Scientist: The target is the quinol monooxygenase YgiN from Rhizobiaceae: MMTTLRLQTSAILLAGSIFNAGGAMAQEGPGQGYAKVDDGAYSVVAEVRAKPGKEAELRAITLPLVELVRGDPANLVYFLQENRETPGHFIFYEIFANEADFEAHNSMPYVQEWFAKLPDLADGGVKVMRMEILAPTGK

The starting nanobody, numbered sequentially along its chain, is: QVQLQESGGGLVQPGGSLRLSCAASGDISSIAVMGWYRQSPGKQRELVATIYRSGGTDHVYSVKGRFTISRENAKNAWYLQMNSLKPEDTGVYYCHAMTRDYPSSWGQGTQVTVSS

Predicted starting complex, target first:
């Protein structure tokens, strides 16, 4: 009785990784995303806050960044997050291969064009915290 | 690089419909995001709708339920279906292509006039 259920449970976990939308290697198993963050990776937390009444507009012009940044081979992690309690309060969780690649990312035309839109849409610009990853997974 | 050309604008009565088209040429596979913007007389250019490579869309509140952005991959064309048009929708409509590696591209615009 228990043996068959355990095999199904294990297969479901592995199949969950394999069944992840049929995409190749989209999900392999618990904790596997951590293997991509090597020693020397450069982490950033960035914050932007929409002006009152500009929440939807800021979201709409910011969402395109996700697909564009994830197309950069040097980008390891990029999450655009919106505060569940405060519409228009966004946090970017970003990891790049190194600091130089992060700085090159900031120089890209689509990033500069996004920054140029912020005075009309956001209060206080973008606040950037440059973070050290403690106990990275590489090496 | 990407070149964009809008078409389909014109004069229409309130409550009417128009479909705008945006034809793209050049490095079309580089387009990650396409948007429609409009510029009303005396106002700044404003975003109207966005479509992502994934097929997801966003529309600003003032056009939600009335306008629909879409694309036809076989023709390298994007559309803005505009229904229930109001005088406030009058303006020049532009398509806008975002790429990762190039500066963004704008079309020349197409005039939409809604008047009784």
């Amino acid at each position: 009785m228990m043996t068959t259920l355990r095999l199904q449970t294990s297969a479901i976990l592995l199949a969950g990784s394999i069944f992840n939308a049929g995409g190749a290697m989209a999900q392999e198993g618990p904790g596997q995303g951590y293997a991509k963050v090597d020693d020397g990776a450069y982490s950033v937390v960035a914050e932007v806050r929409a002006k009152p009444g500009k929440e939807a507009e800021l979201r709409a012009i910011t969402l395109p960044l996700v697909e564009l940044v994830r197309g950069d081979p040097a980008n390891l992690v990029y999450f655009l997050q919106e505060n569940r309690e405060t519409p228009g309060h966004f946090i970017f969780y970003e990891i790049f291969a190194n600091e130089a690649d992060f700085e090159a990312h900031n120089s890209m035309p689509y990033v500069q064009e996004w920054f140029a839109k912020l005075p009309d849409l956001a209060d206080g610009g973008v606040k950037v915290m440059r973070m050290e990853i403690l106990a990275p997974t590489g090496k | 690089q990407v070149q964009l050309q809008e078409s389909g604008g014109g004069l229409v009565q309130p409550g009417g419909s128009l479909r705008l088209s945006c034809a793209a040429s050049g490095d079309i596979s580089s387009i990650a995001v396409m948007g429609w913007y409009r510029q009303s007389p005396g106002k700044q250019r404003e975003l109207v709708a966005t479509i992502y490579r994934s097929g997801g869309t966003d529309h600003v509140y003032s056009v939600k339920g009335r306008f629909t952005i879409s694309r036809e991959n076989a023709k390298n064309a994007w559309y803005l279906q505009m229904n229930s048009l109001k005088p406030e929708d009058t303006g020049v409509y532009y398509c806008h292509a975002m790429t990762r590696d190039y500066p963004s591209s704008w079309g020349q615009g197409t005039q939409v006039t809604v008047s009784s």

Colleague: Every structure and every change in binding we discuss is computed, not measured.

Scientist: The first candidate is R100K, in the nanobody's CDR3, where the arginine rests against the target's G71, D72 and Y110. Is it predicted to reduce binding?

Colleague: Yes, sharply, and the complex can no longer be modelled with confidence. Lysine keeps the positive charge, so charge alone seems insufficient. Arginine's broad, flat guanidinium group may fit this patch in a way a small amine cannot.

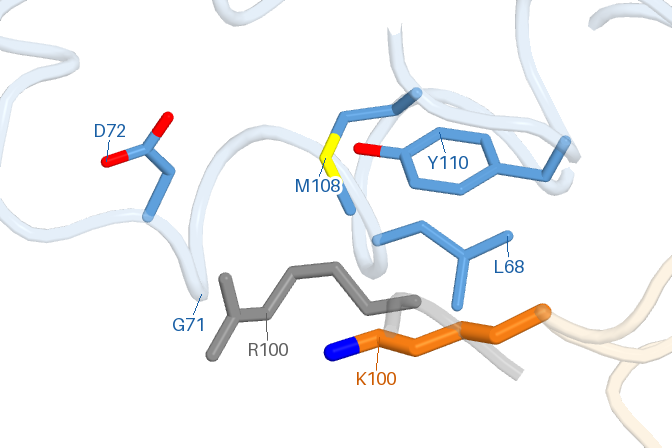
R100K beside the target's G71, D72 and Y110, with the old side chain gray, the new one orange and target residues blue. In every panel, a dashed line is a polar contact in that particular model; the description keeps to bonds found in a majority of the models.

Scientist: Does R100T, replacing that same arginine, improve predicted binding?

Colleague: No, it makes it far worse, with no reliable placement on the target. Threonine is short and uncharged, and probably cannot span the surface that arginine covers.

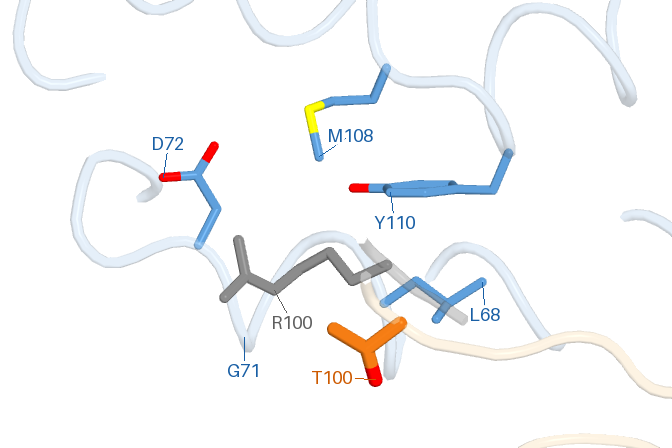
R100T with the target's L68, G71, D72, M108 and Y110.

Scientist: Further along CDR3, S104 hydrogen-bonds to the target's E113 through both backbone and side chain. Is the S104A variant predicted to bind more strongly?

Colleague: No, it appears to bind more weakly, and its position is uncertain. Alanine is serine without the hydroxyl, which suggests that the side-chain bond to the glutamate matters.

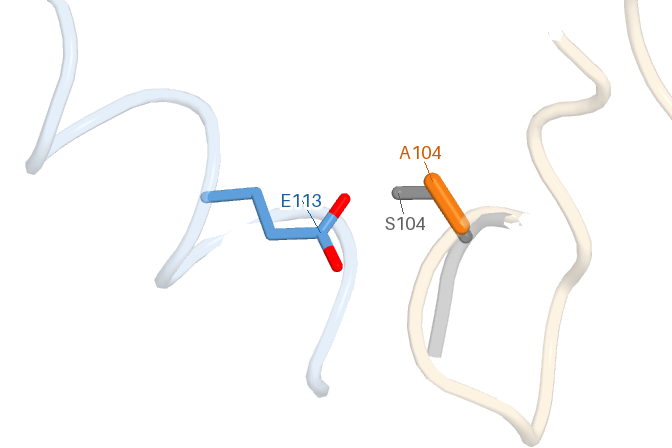
S104A near the target's E113.

Scientist: T99, also in CDR3, only grazes the target's L68 and Y110. Is T99A expected to reduce binding?

Colleague: No, predicted binding holds. Alanine brushes the same residues just as lightly, so threonine's hydroxyl and methyl seem to add little. With no clear gain, the starting design remains our template, the best so far on which each candidate is built.

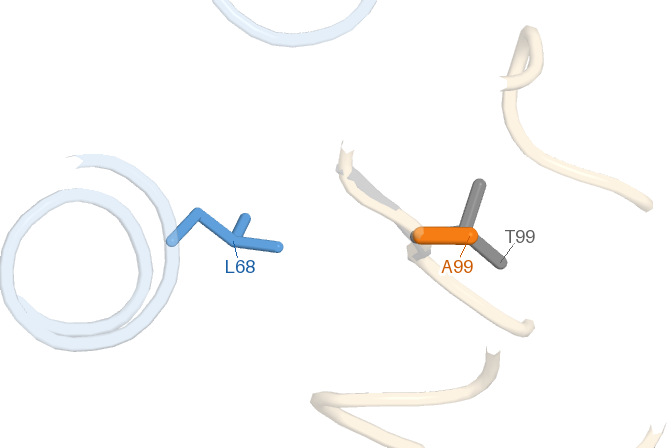
T99A near the target's L68.

Scientist: Back to the arginine against the target's G71, D72 and Y110. Does R100L improve binding in the prediction?

Colleague: No, it makes it much worse, and no trustworthy arrangement emerges. Leucine offers hydrophobic bulk but nothing polar for the area around D72. Together with lysine and threonine, this suggests a need for arginine's combination of reach, shape and hydrogen-bond donors.

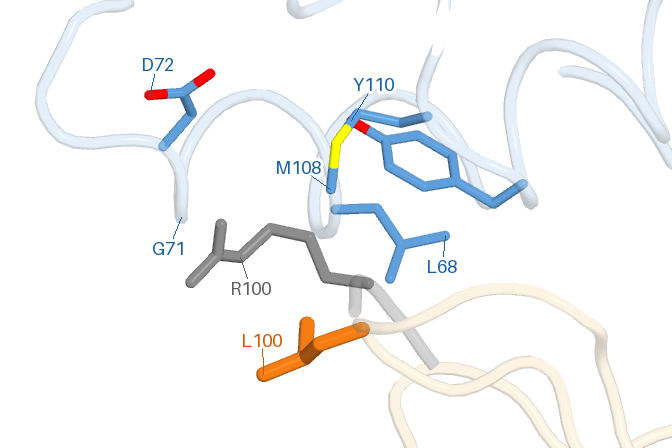
R100L laid onto the template's pose, with the target's G71, D72 and Y110.

Scientist: S104L puts leucine in place of the serine bonded to the target's E113. Is this variant predicted to bind more strongly?

Colleague: No, it looks weaker, without a dependable binding geometry. Like alanine, leucine has no side-chain donor for the carboxylate, and extra nonpolar surface apparently doesn't compensate.

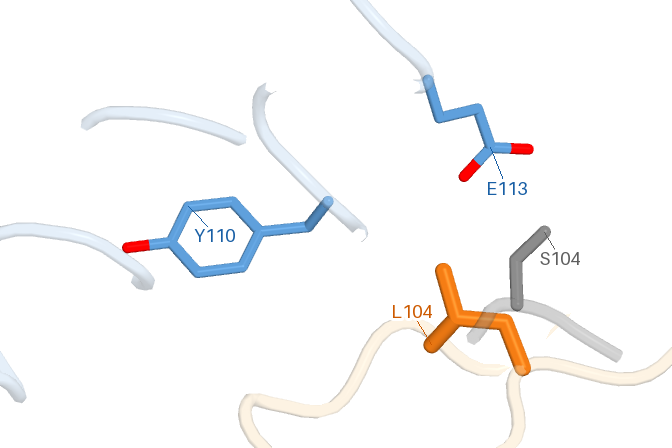
S104L with the target's Y110 and E113.

Scientist: In CDR1, V33 sits against P64 on a target helix. Does V33T reduce predicted binding?

Colleague: Yes, greatly, and where the nanobody sits becomes unclear. Threonine has nearly valine's shape but trades a methyl for a hydroxyl. Against a nonpolar proline ring, that hydroxyl would probably give up water without finding a partner.

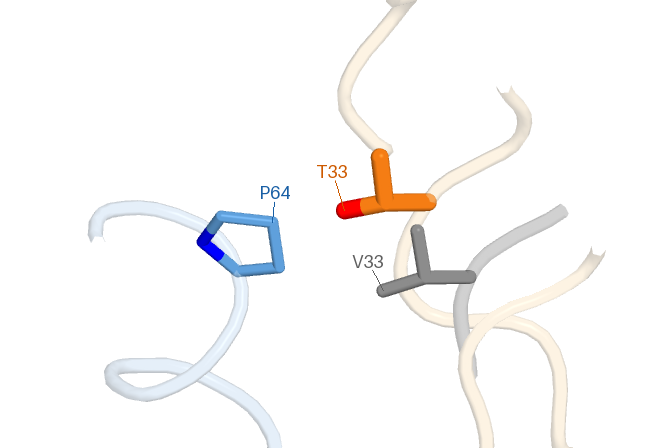
V33T beside the target's P64.

Scientist: Its CDR1 neighbour, A32, touches the target's L68. Is A32R expected to improve binding?

Colleague: No, predicted binding is far worse, and there is no credible pose from which to read contacts. A long, charged side chain is plausibly both too large and too polar for this spot beside a leucine.

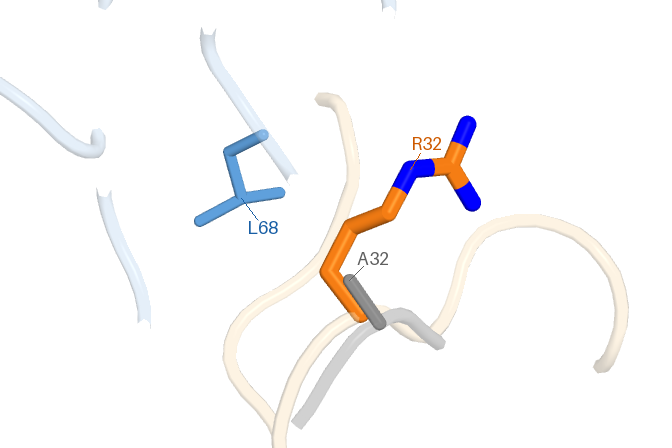
A32R superimposed on the template's pose, near the target's L68.

Scientist: P103 in CDR3 lies against the target's P109. Is the P103N variant predicted to bind more strongly?

Colleague: No, it appears to bind much more weakly, with no convincing placement. Proline supplies a nonpolar ring and also restricts the loop's backbone. Asparagine gives up both, and either loss could be responsible.

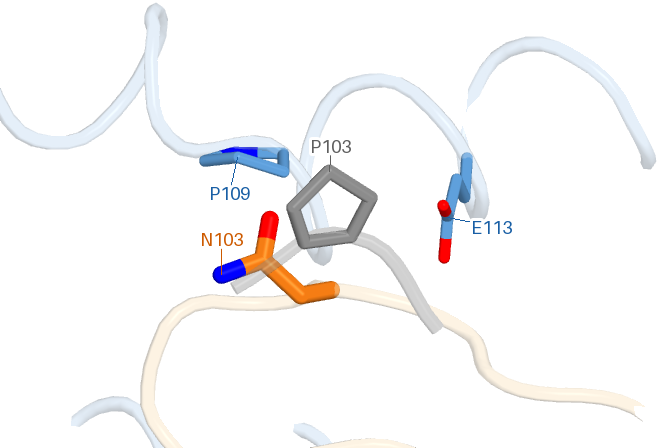
P103N laid onto the template's pose, with the target's P109 and E113.

Scientist: D101, in the same loop, makes only glancing contact with the target's M108. Does D101Y reduce predicted binding?

Colleague: No, it increases it, and this candidate becomes the template. The tyrosine now packs against M108. An aromatic ring is a good partner for methionine's sulfur and nonpolar chain, whereas aspartate offers them little. Removing a negative charge near acidic target residues might also help.

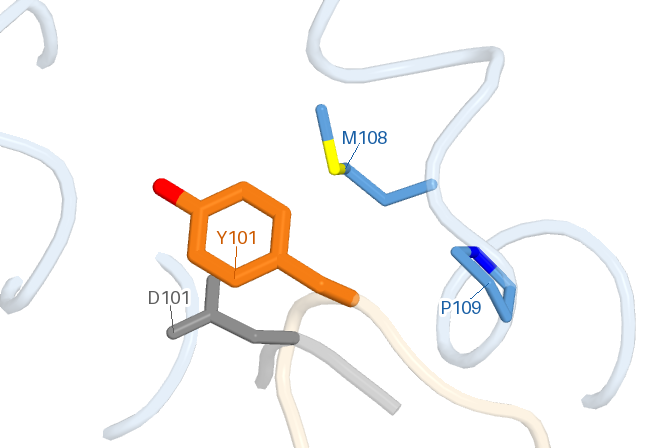
D101Y with the target's M108 and P109.

Scientist: With Y101 in place, S104R replaces the serine that hydrogen-bonds to the target's E113. Does it improve predicted binding?

Colleague: No, it makes it far worse, and the complex is no longer confidently placed. One might expect a salt bridge, but arginine is probably too long for a spot where the backbone already meets E113. All the substitutions here point toward a small hydrogen-bond donor.

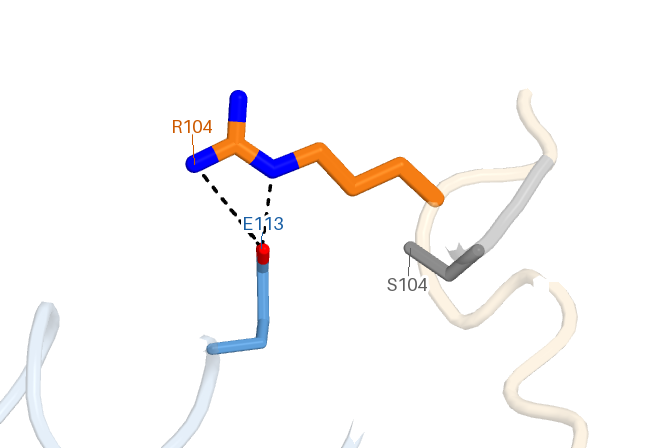
S104R near the target's E113.

Scientist: M98 in CDR3 contacts the target's P64 and L68. Is the M98I variant predicted to bind more strongly?

Colleague: No, it appears comparable, so the template keeps methionine. Isoleucine still meets L68 but no longer packs against P64. The contacts don't explain why that costs so little, though keeping a hydrophobic group on L68 may be enough.

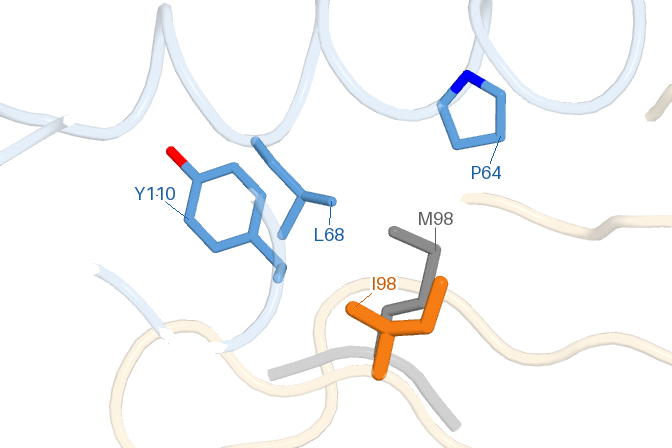
M98I with the target's P64, L68 and Y110.

Scientist: Returning to CDR1, A32V changes the alanine that touches the target's L68. Is it expected to reduce binding?

Colleague: No, predicted binding increases, and the template now carries both V32 and Y101. Valine retains L68 and also reaches the target's E67. Its added methyl groups probably fill space along the helix that alanine leaves empty, without arginine's length or charge.

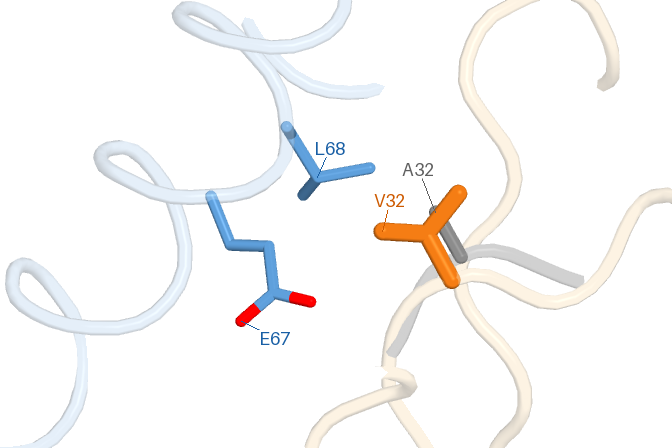
A32V beside the target's E67 and L68.

Scientist: That valine now lies against the target's E67 and L68. Does V32L improve predicted binding?

Colleague: No, it makes it much worse. Leucine keeps L68 but loses E67, and over in CDR3, P103 loses its packing on the target's P109. The longer side chain may shift the whole nanobody, which would make fit as important here as hydrophobicity.

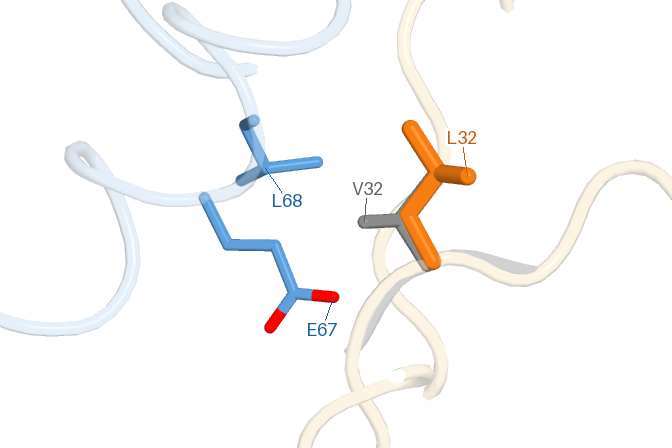
V32L beside the target's E67 and L68.

Scientist: V32N replaces that same valine, next to the target's E67 and L68, with asparagine. Is this variant predicted to bind more strongly?

Colleague: No, it appears to bind more weakly, so valine stays. Asparagine touches L68 but loses the packing on E67. Its polar amide is likely a poorer match for the leucine, and it lacks valine's branching close to the backbone.

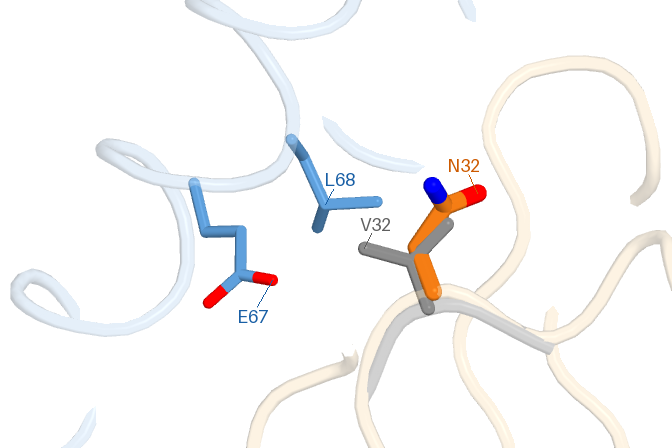
V32N beside the target's E67 and L68.

Scientist: Which design comes out best overall?

Colleague: The one carrying D101Y and A32V: QVQLQESGGGLVQPGGSLRLSCAASGDISSIVVMGWYRQSPGKQRELVATIYRSGGTDHVYSVKGRFTISRENAKNAWYLQMNSLKPEDTGVYYCHAMTRYYPSSWGQGTQVTVSS

It is predicted to bind far better than the starting nanobody, although confidence in its modelled interface is only moderate.

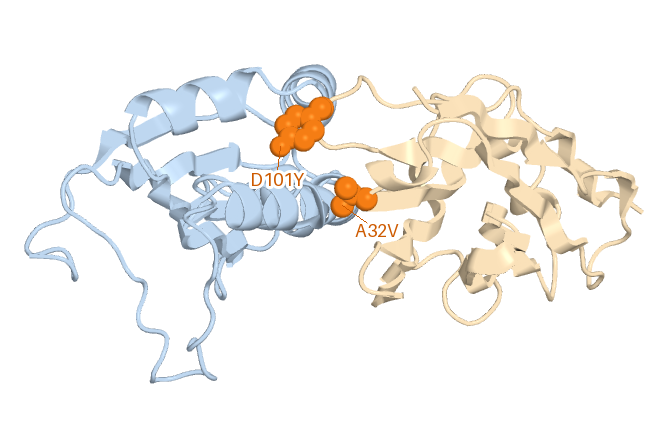
The final complex, with the target pale blue, the nanobody pale orange and the side chains that differ from the start as orange spheres.

Scientist: So what does this target want from a binder?

Colleague: The predictions favor close-fitting nonpolar side chains along the target helix bearing P64 and L68. On the nanobody, that means valine at 32 and 33, and methionine or isoleucine at 98. In the final model, CDR2 adds Y52 against the target's P64 and E67, with R53 and S54 hydrogen-bonding to E67, while framework L47 meets the target's A60 and I61. No candidate probes those nanobody positions.

In CDR3, the predictions favor arginine at 100, which lies against the target's G71, D72 and Y110 and, in the final model, hydrogen-bonds to the backbone of L68. They also favor tyrosine at 101 for the target's M108, proline at 103 for its P109, and serine at 104 for its E113. Position 99 tolerates alanine.

They argue against long or polar side chains at 32, a hydroxyl at 33, and trading away the nanobody's R100, P103 or S104, even for a residue that looks similar or offers a complementary charge.